The site to be covered on this phosphohydrolase from Fulvivirga is a largely greasy stretch of helix and loop, edged with lysines and an arginine. A binder has to bury the nonpolar surface while living next to those positive charges. All structures here are models, so every effect on binding is a prediction rather than a measurement.

Target sequence: MKHFPITYNEPVIEQVLEHYSEHLGGDFQKYRNHVYRVFHYALYIIRKSEHMNSKVRGQIAYASAFHDIGIWTHKTFDYLKPSIFAMQEYLQNTPDTKIIAGMIFWHHKRSAYVGKHQLLIESFRRADWIDVTKGIKSFGVPREFMEEVTNVFPYHHFHITLMKKSFKHMLKHPFAPFPMFKN

Starting minibinder: MKPFSLEEQKAFHARAADRYLRKTGRRAPRLEITDDGVTFIEPIDSGPGFENAFDFLMFMRDEAREERRRR

Structure prediction before any mutation:
Amino acid sequence: MKHFPITYNEPVIEQVLEHYSEHLGGDFQKYRNHVYRVFHYALYIIRKSEHMNSKVRGQIAYASAFHDIGIWTHKTFDYLKPSIFAMQEYLQNTPDTKIIAGMIFWHHKRSAYVGKHQLLIESFRRADWIDVTKGIKSFGVPREFMEEVTNVFPYHHFHITLMKKSFKHMLKHPFAPFPMFKN
Amino acid sequence: MKPFSLEEQKAFHARAADRYLRKTGRRAPRLEITDDGVTFIEPIDSGPGFENAFDFLMFMRDEAREERRRR
Repeated sequence: MKHFPITYNEPVIEQVLEHYSEHLGGDFQKYRNHVYRVFHYALYIIRKSEHMNSKVRGQIAYASAFHDIGIWTHKTFDYLKPSIFAMQEYLQNTPDTKIIAGMIFWHHKRSAYVGKHQLLIESFRRADWIDVTKGIKSFGVPREFMEEVTNVFPYHHFHITLMKKSFKHMLKHPFAPFPMFKN
Repeated sequence: MKPFSLEEQKAFHARAADRYLRKTGRRAPRLEITDDGVTFIEPIDSGPGFENAFDFLMFMRDEAREERRRR
């Protein structure tokens, strides 16, 4: 396997997470590590694209930092609109935020994305599914790389935390479906 | 619609778990359900156990949709 570099500190991610540190509270490290794992998997998936550049890297970084933030900012599993809203408020809702909003909107969809900016949005969707399934769905990312990423950014019970929150929401609000499962 | 009371939450879990077993042959995760949240009585591991918990979560969504349709 070719070596793919691990980024220990991405300024965009750190800035966004610090901005929301009070909302994240005791879940800060769990979420941060999830964000970095998704960031790395997305970068790996798109690595050979002729369109990969510093702007795309930044879009992936913002999408990673924001994609689940609504769980903490609005304490709800109807979190896609709050996550997109938080991103748009932070970035001042410029035209450059449309692609990031698409990445956030589609990240939980089980179906592959087809449409404008397909490579970027689909790469991010796959990256999140790799992490949500703890690598059971790999989408071609090597096991050795996933292990390397996870060694640097441990799970810290992130998946169990989200599963507990998801079960509670489903039991308490069964008629208000999760956005991630509406398709 | 109104949130389910704690008793309704426990009842929904129980009936969904029974249907899940009958339809899939798999046991739903056992839960301790309180006002503050849920606890998995047996740890859900990475791999098959976690995947089964996820599948049951989706099954509950489908069961809730069917129950809403009947109301």

The binder has 71 residues, and every residue numbered above 100 belongs to the target. The binder's N-terminal loop and first helix meet target L171 through F175, its two strands cover M163 through L171, and its second helix runs across M163, F167, M170 and F181. The starting design is the first running best, and each mutant is made from and compared with the running best.

## Mutant 1: R65Y

R65, in the binder's second helix, only grazes target F181 and K182. Predicted binding is essentially unchanged with R65Y, and the replacement is dropped. The tyrosine finds no lasting partner, so this position probably offers a ring little to bury.

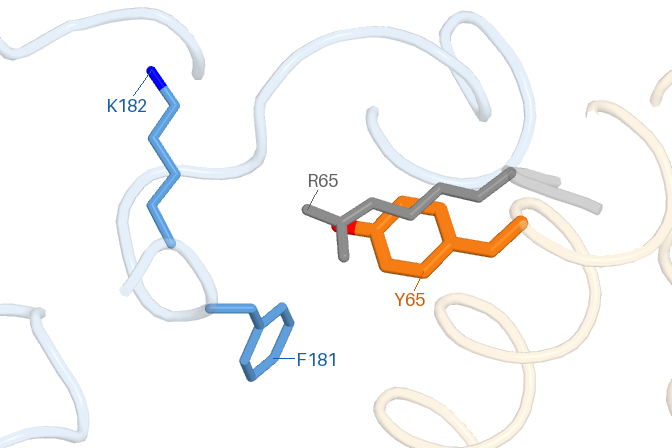
R65Y beside target F181 and K182, with the old side chain gray, the new one orange and target residues blue. These views use one predicted model apiece and draw its polar contacts as dashes; only those that persist from model to model count as bonds in the text.

## Mutant 2: F4M, D35R, F50Y

Loop residue F4 lies on target K172, P174 and F175, loop residue D35 brushes K168, and F50 in the second helix rests on H159 and M163. The modelled interaction holds level, and the set is not kept. M4 retains a backbone hydrogen bond to K172 but loses F175, and R35 remains marginal. Y50 adds a hydrogen bond to the V132 backbone, without net benefit in this combination.

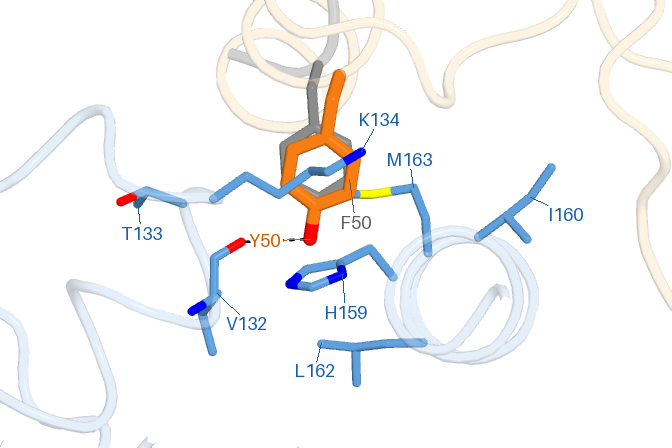
F50Y among target V132, K134, H159 and M163.

## Mutant 3: E51D, F56W

Both positions are in the second helix, where E51 skims target I136 and F56 leans on F167. The pair is predicted to bind worse and is discarded. The new side chains keep the same partners, but binder F54 and R61 lose contacts with F181. The larger indole may shift the helix, though the two replacements cannot be separated.

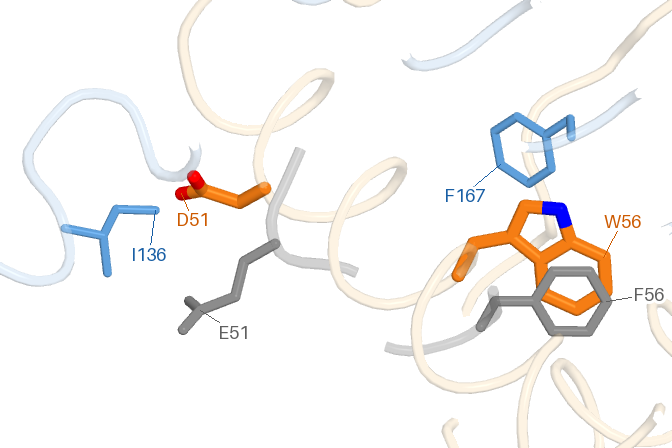
F56W and E51D with target F167 and I136.

## Mutant 4: R61I

R61, in the second helix, lies against target M170 and F181 and hydrogen bonds to the F181 backbone, with its charge close to R110. R61I brings a predicted gain and becomes the running best. Isoleucine gives up the hydrogen bond, keeps both nonpolar partners and adds F178. It probably helps by fitting a greasy patch while removing repulsion between two arginines.

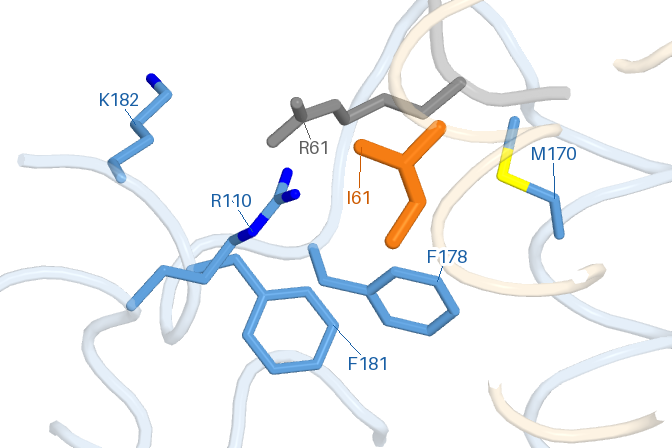
R61I with target R110, M170, F178 and F181.

## Mutant 5: F4Y, G37E, R71Q

F4 covers target K172, P174 and F175, G37 in the second strand is just within reach of K168, and the terminal R71 touches F175. The prediction hardly moves, so the running best stands. Y4 reproduces the phenylalanine contacts, E37 only brushes K164 and K168, and Q71 lets go of F175. That last contact seems dispensable.

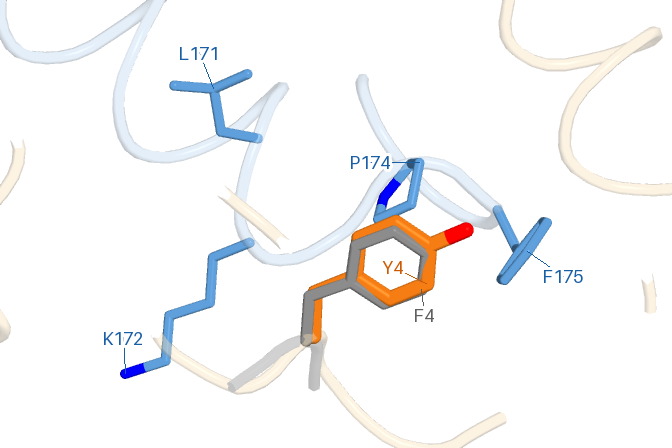
F4Y against target K172, P174 and F175.

## Mutant 6: H13F

H13, in the first helix, makes only glancing contact with target L171. H13F is predicted to bind about as well and is not adopted. The phenyl ring does settle onto L171, a sensible nonpolar pairing, but apparently adds too little to matter alone.

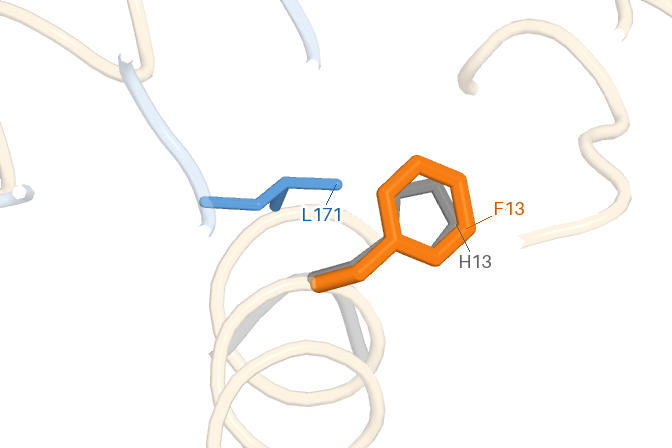
H13F next to target L171.

## Mutant 7: F4D, V38R, D45Y

F4 lies on target K172, P174 and F175, and strand residue V38 on F167 and K168. Loop residue D45 touches I160 and makes a backbone hydrogen bond with K134. The result is a large predicted loss, and the mutant is rejected. No reliable bound arrangement emerges, so new contacts cannot be read. Plausibly, charges suit the nonpolar seats of F4 and V38 poorly, with R38 also facing lysine, but D45Y may contribute.

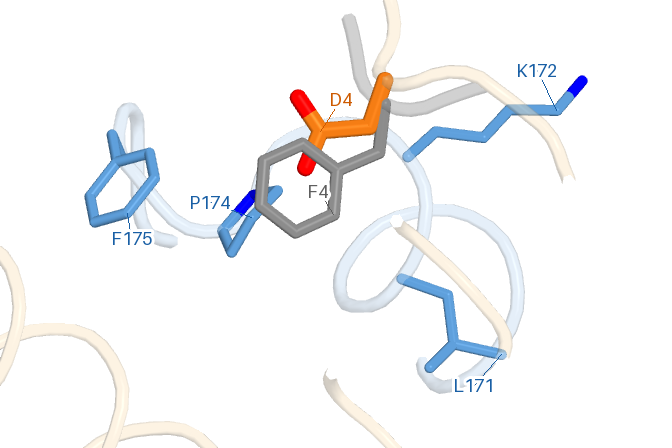
F4D with target K172, P174 and F175.

## Mutant 8: F50L

In the running best, F50 spans target T133, K134, I136, H159 and M163. With F50L the modelled interaction is about as strong, and phenylalanine stays. Leucine reaches only K134 and H159, while binder D45 and E51 form salt bridges with K134 and R110. These may compensate for the smaller side chain.

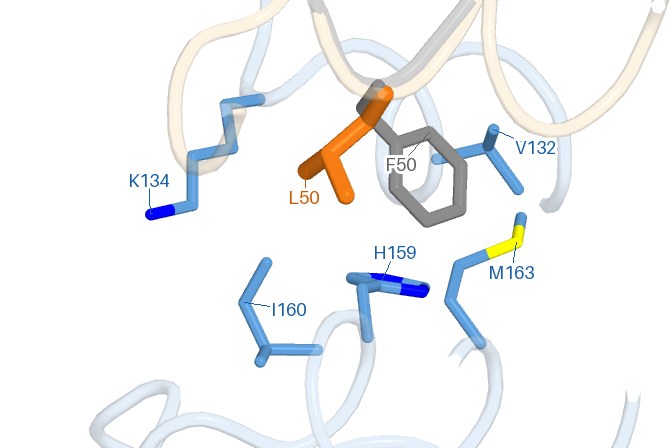
F50L near target K134, H159 and M163, with the old binder laid onto the new pose.

## Mutant 9: Q9H, F54L, M60V

Q9, in the first helix, hydrogen bonds to target K168 and touches L171 and K172. In the second helix, F54 sits on W129, T133 and M163, and M60 on F167 and M170. This mutant is predicted to bind far worse and is set aside. The model cannot place it with confidence. Disturbing a hydrogen bond while shrinking two nonpolar anchors is a likely cause, though no single replacement can be blamed.

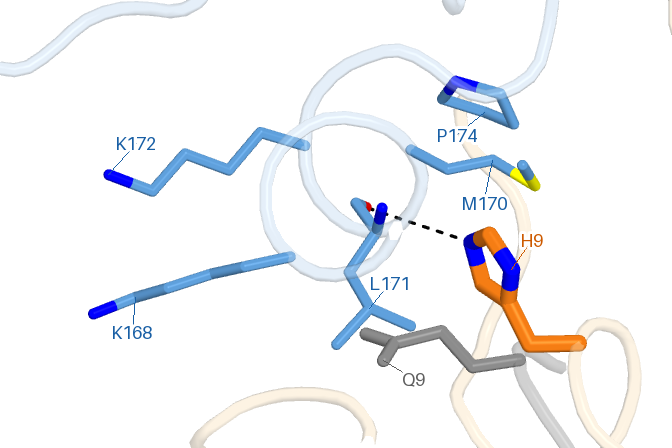
Q9H near target K168, L171 and K172.

## Mutant 10: T34Q, V38L

T34, in the first strand, makes a backbone hydrogen bond with target K168, and V38 contacts F167 and K168. There is no clear predicted change, and neither replacement is kept. Q34 preserves the bond, as expected if it depends on the main chain. L38 extends to K164, suggesting room for a slightly larger aliphatic group.

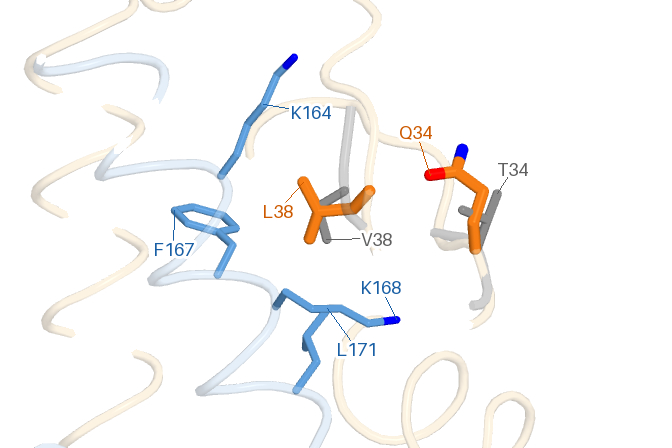
V38L and T34Q with target K164, F167 and K168.

## Mutant 11: E51R, M60A

E51 now rests on target I136, and M60 bridges F167 and M170. Predicted binding stays where it was, as does the running best. R51 still lies on I136, whereas A60 keeps only M170, and binder I61 loses its own M170 contact. Either both replacements are mild or their effects cancel.

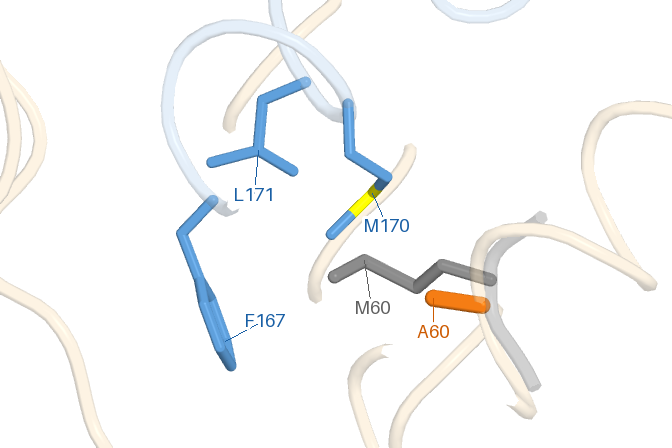
M60A with target F167 and M170.

## Mutant 12: I44L, F56H

Loop residue I44 touches target M163, and F56 touches F167. The modelled interaction is neither stronger nor weaker, so the pair is dropped. Both new side chains keep their partners. Leucine is a close stand-in for isoleucine, and the flat histidine ring can evidently reach F167 too.

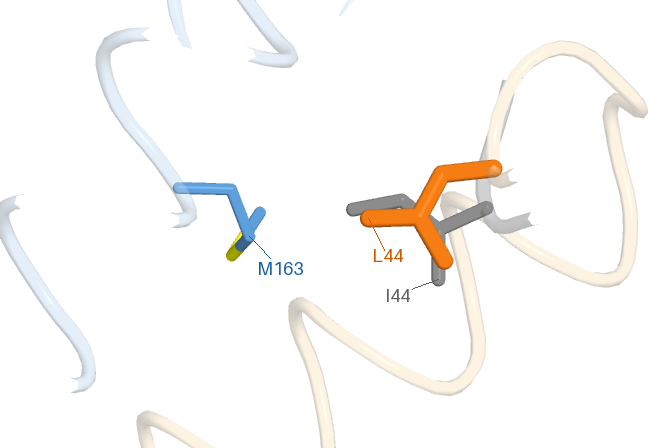
I44L beside target M163.

## Mutant 13: E51R, R65A

E51 lies on target I136, while R65 in the running best has its charge near R110. The modelled interaction gets stronger, and both replacements are carried forward. R51 stays on I136, A65 has no stable contact, and binder R68 picks up P177. Relief of repulsion with R110 is a plausible reason. R65Y was neutral, but it was tried before R61I, when R65 showed no such clash. Neither replacement is isolated here.

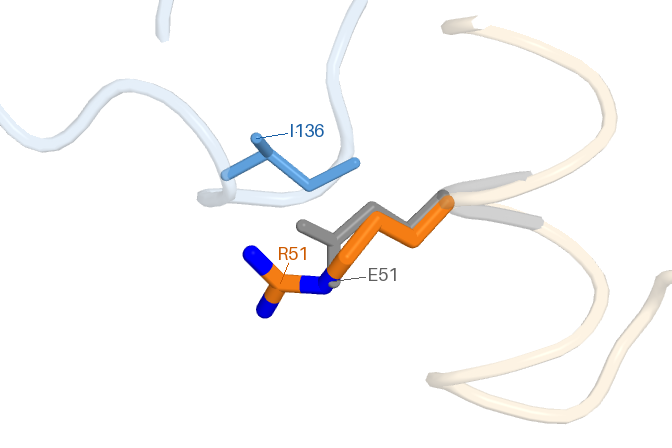
E51R beside target I136.

## Mutant 14: F4L

F4 now covers target K172 and P174 and shares a backbone hydrogen bond with K172. F4L makes no appreciable predicted difference and is not retained. Leucine keeps the bond and the P174 contact, although it no longer rests on K172. An aromatic ring appears unnecessary here.

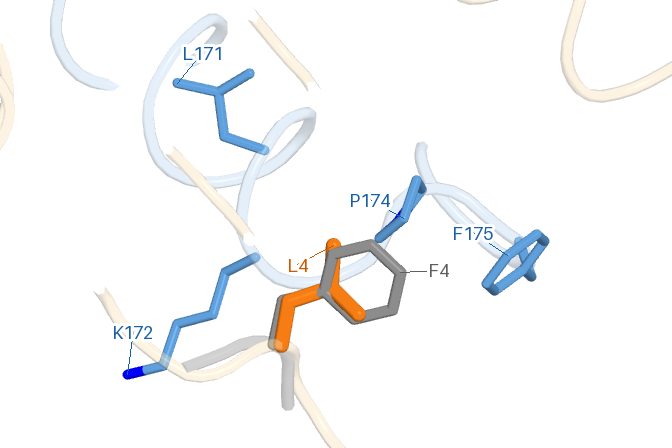
F4L with target K172, P174 and F175.

## Mutant 15: R51L, E67R

In the second helix, R51 touches target I136 and E67 touches F175. Together the replacements give a predicted loss and are discarded. L51 remains on I136, and R67 trades F175 for a hydrogen bond to the P174 backbone. Binder F50 loses I136 and R68 loses P177, so the new bond may not repay the lost packing.

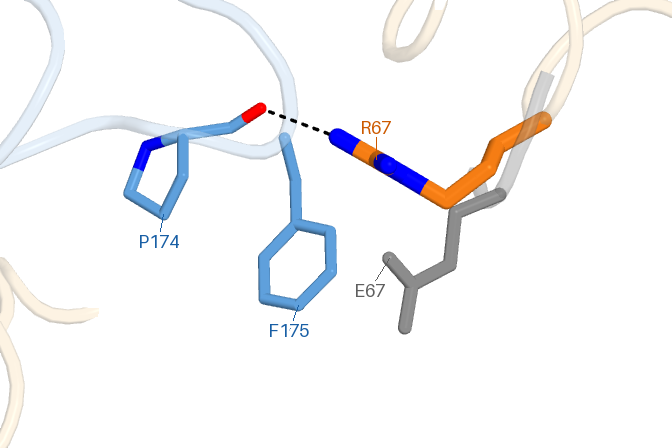
E67R near target P174 and F175.

## Mutant 16: F50Y, D62A

F50 spans target T133, K134, I136, H159 and M163, and D62 in the second helix forms a salt bridge with R110. The mutant is predicted to bind worse, leaving the running best in place. Y50 again bonds to the V132 backbone but loses I136, and A62 has no partner. Since F50Y was tolerated in an earlier combination, the missing salt bridge is the likelier cause.

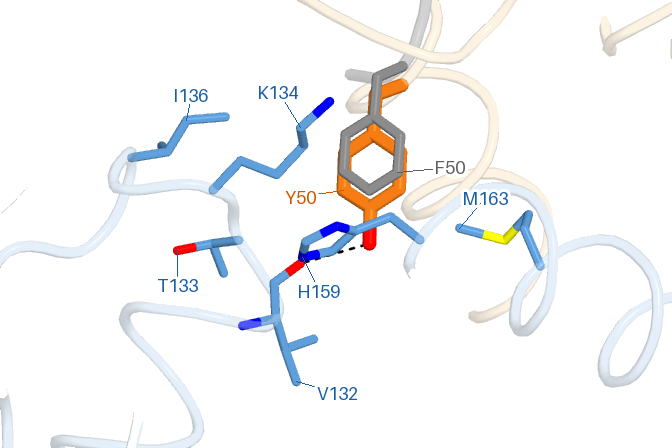
F50Y among target V132, T133, K134, I136, H159 and M163.

## Mutant 17: F4L, H13F, G37D

F4 rests on target K172 and P174, H13 grazes L171, and G37 grazes K168. The combination is predicted to bind better and becomes the running best. L4 keeps the old contacts, F13 lies on L171, and D37 forms a salt bridge with K164. F4L and H13F were each neutral alone, which points toward the aspartate, though the three may cooperate. The longer glutamate tried earlier made no such bridge.

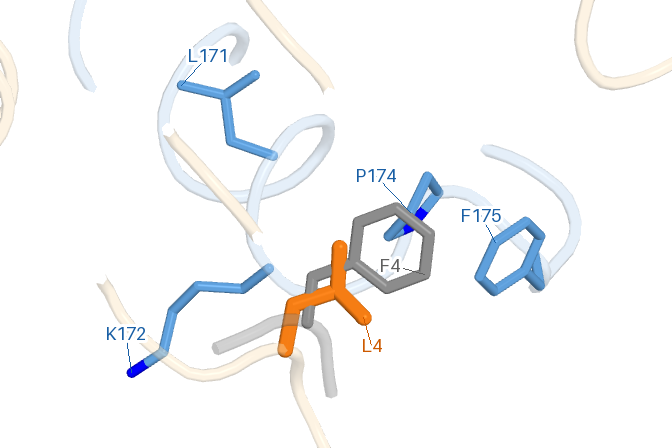
F4L against target K172 and P174.

## Mutant 18: P3N, F12R, F54K

Loop residue P3 touches target K172 and H173, F12 in the first helix covers L171 and P174, and F54 contacts W129, V132, T133 and M163. The modelled interaction gets much weaker, and the mutant is rejected. N3 adds a hydrogen bond to H173, but R12 loses L171, K54 hardly reaches M163, and the D37 salt bridge disappears. Putting positive charges in place of two rings on nonpolar surface probably accounts for the drop.

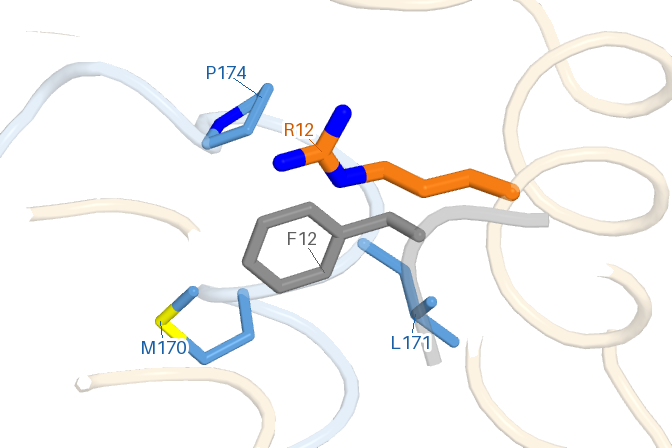
F12R with target M170, L171 and P174.

## The resulting design

The overall best is mutant 17, which carries F4L, H13F, G37D, E51R, R61I and R65A. It is predicted to bind far better than the starting design, with a confidently modelled interface.

Final sequence: MKPLSLEEQKAFFARAADRYLRKTGRRAPRLEITDDDVTFIEPIDSGPGFRNAFDFLMFMIDEAAEERRRR

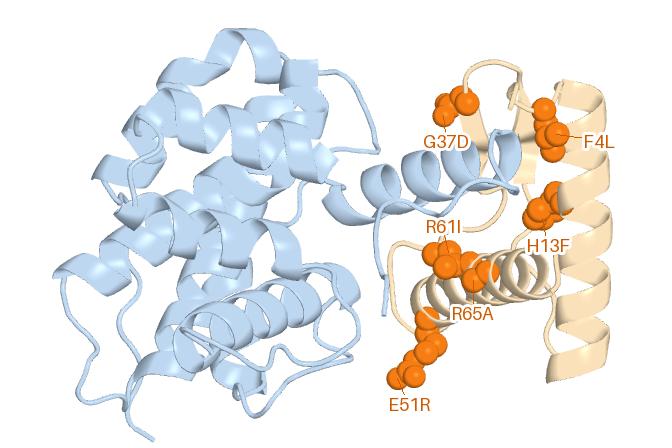
The final complex, with the target pale blue, the binder pale orange and side chains that differ from the start as orange spheres.

## What the target wants

The predictions favor a nonpolar core: binder F40, F54, L57 and I61 over target W129, M163, F167, F178 and F181, with F12 on L171 and P174. Isoleucine at 61 has the clearest support, as the only single replacement with a predicted gain. F40 and L57 were never varied, and both mutants that replace F54 show large predicted losses, though each carries other changes.

At the rim, the models favor aspartates at 37 and 62, paired with target K164 and R110, and no arginine at 61 or 65. Positive charge is not excluded everywhere, since R51 is accommodated on I136. Q9 and the backbone around positions 4, 34 and 35 supply hydrogen bonds to K168 and K172.

Positions 4, 38, 44 and 50 accept more than one hydrophobic side chain, but extra contacts alone often bring no predicted gain. The predictions argue against charges at 4, 12, 38 and 54, against shrinking several core residues at once, and against giving up a salt bridge or nonpolar packing for one new hydrogen bond.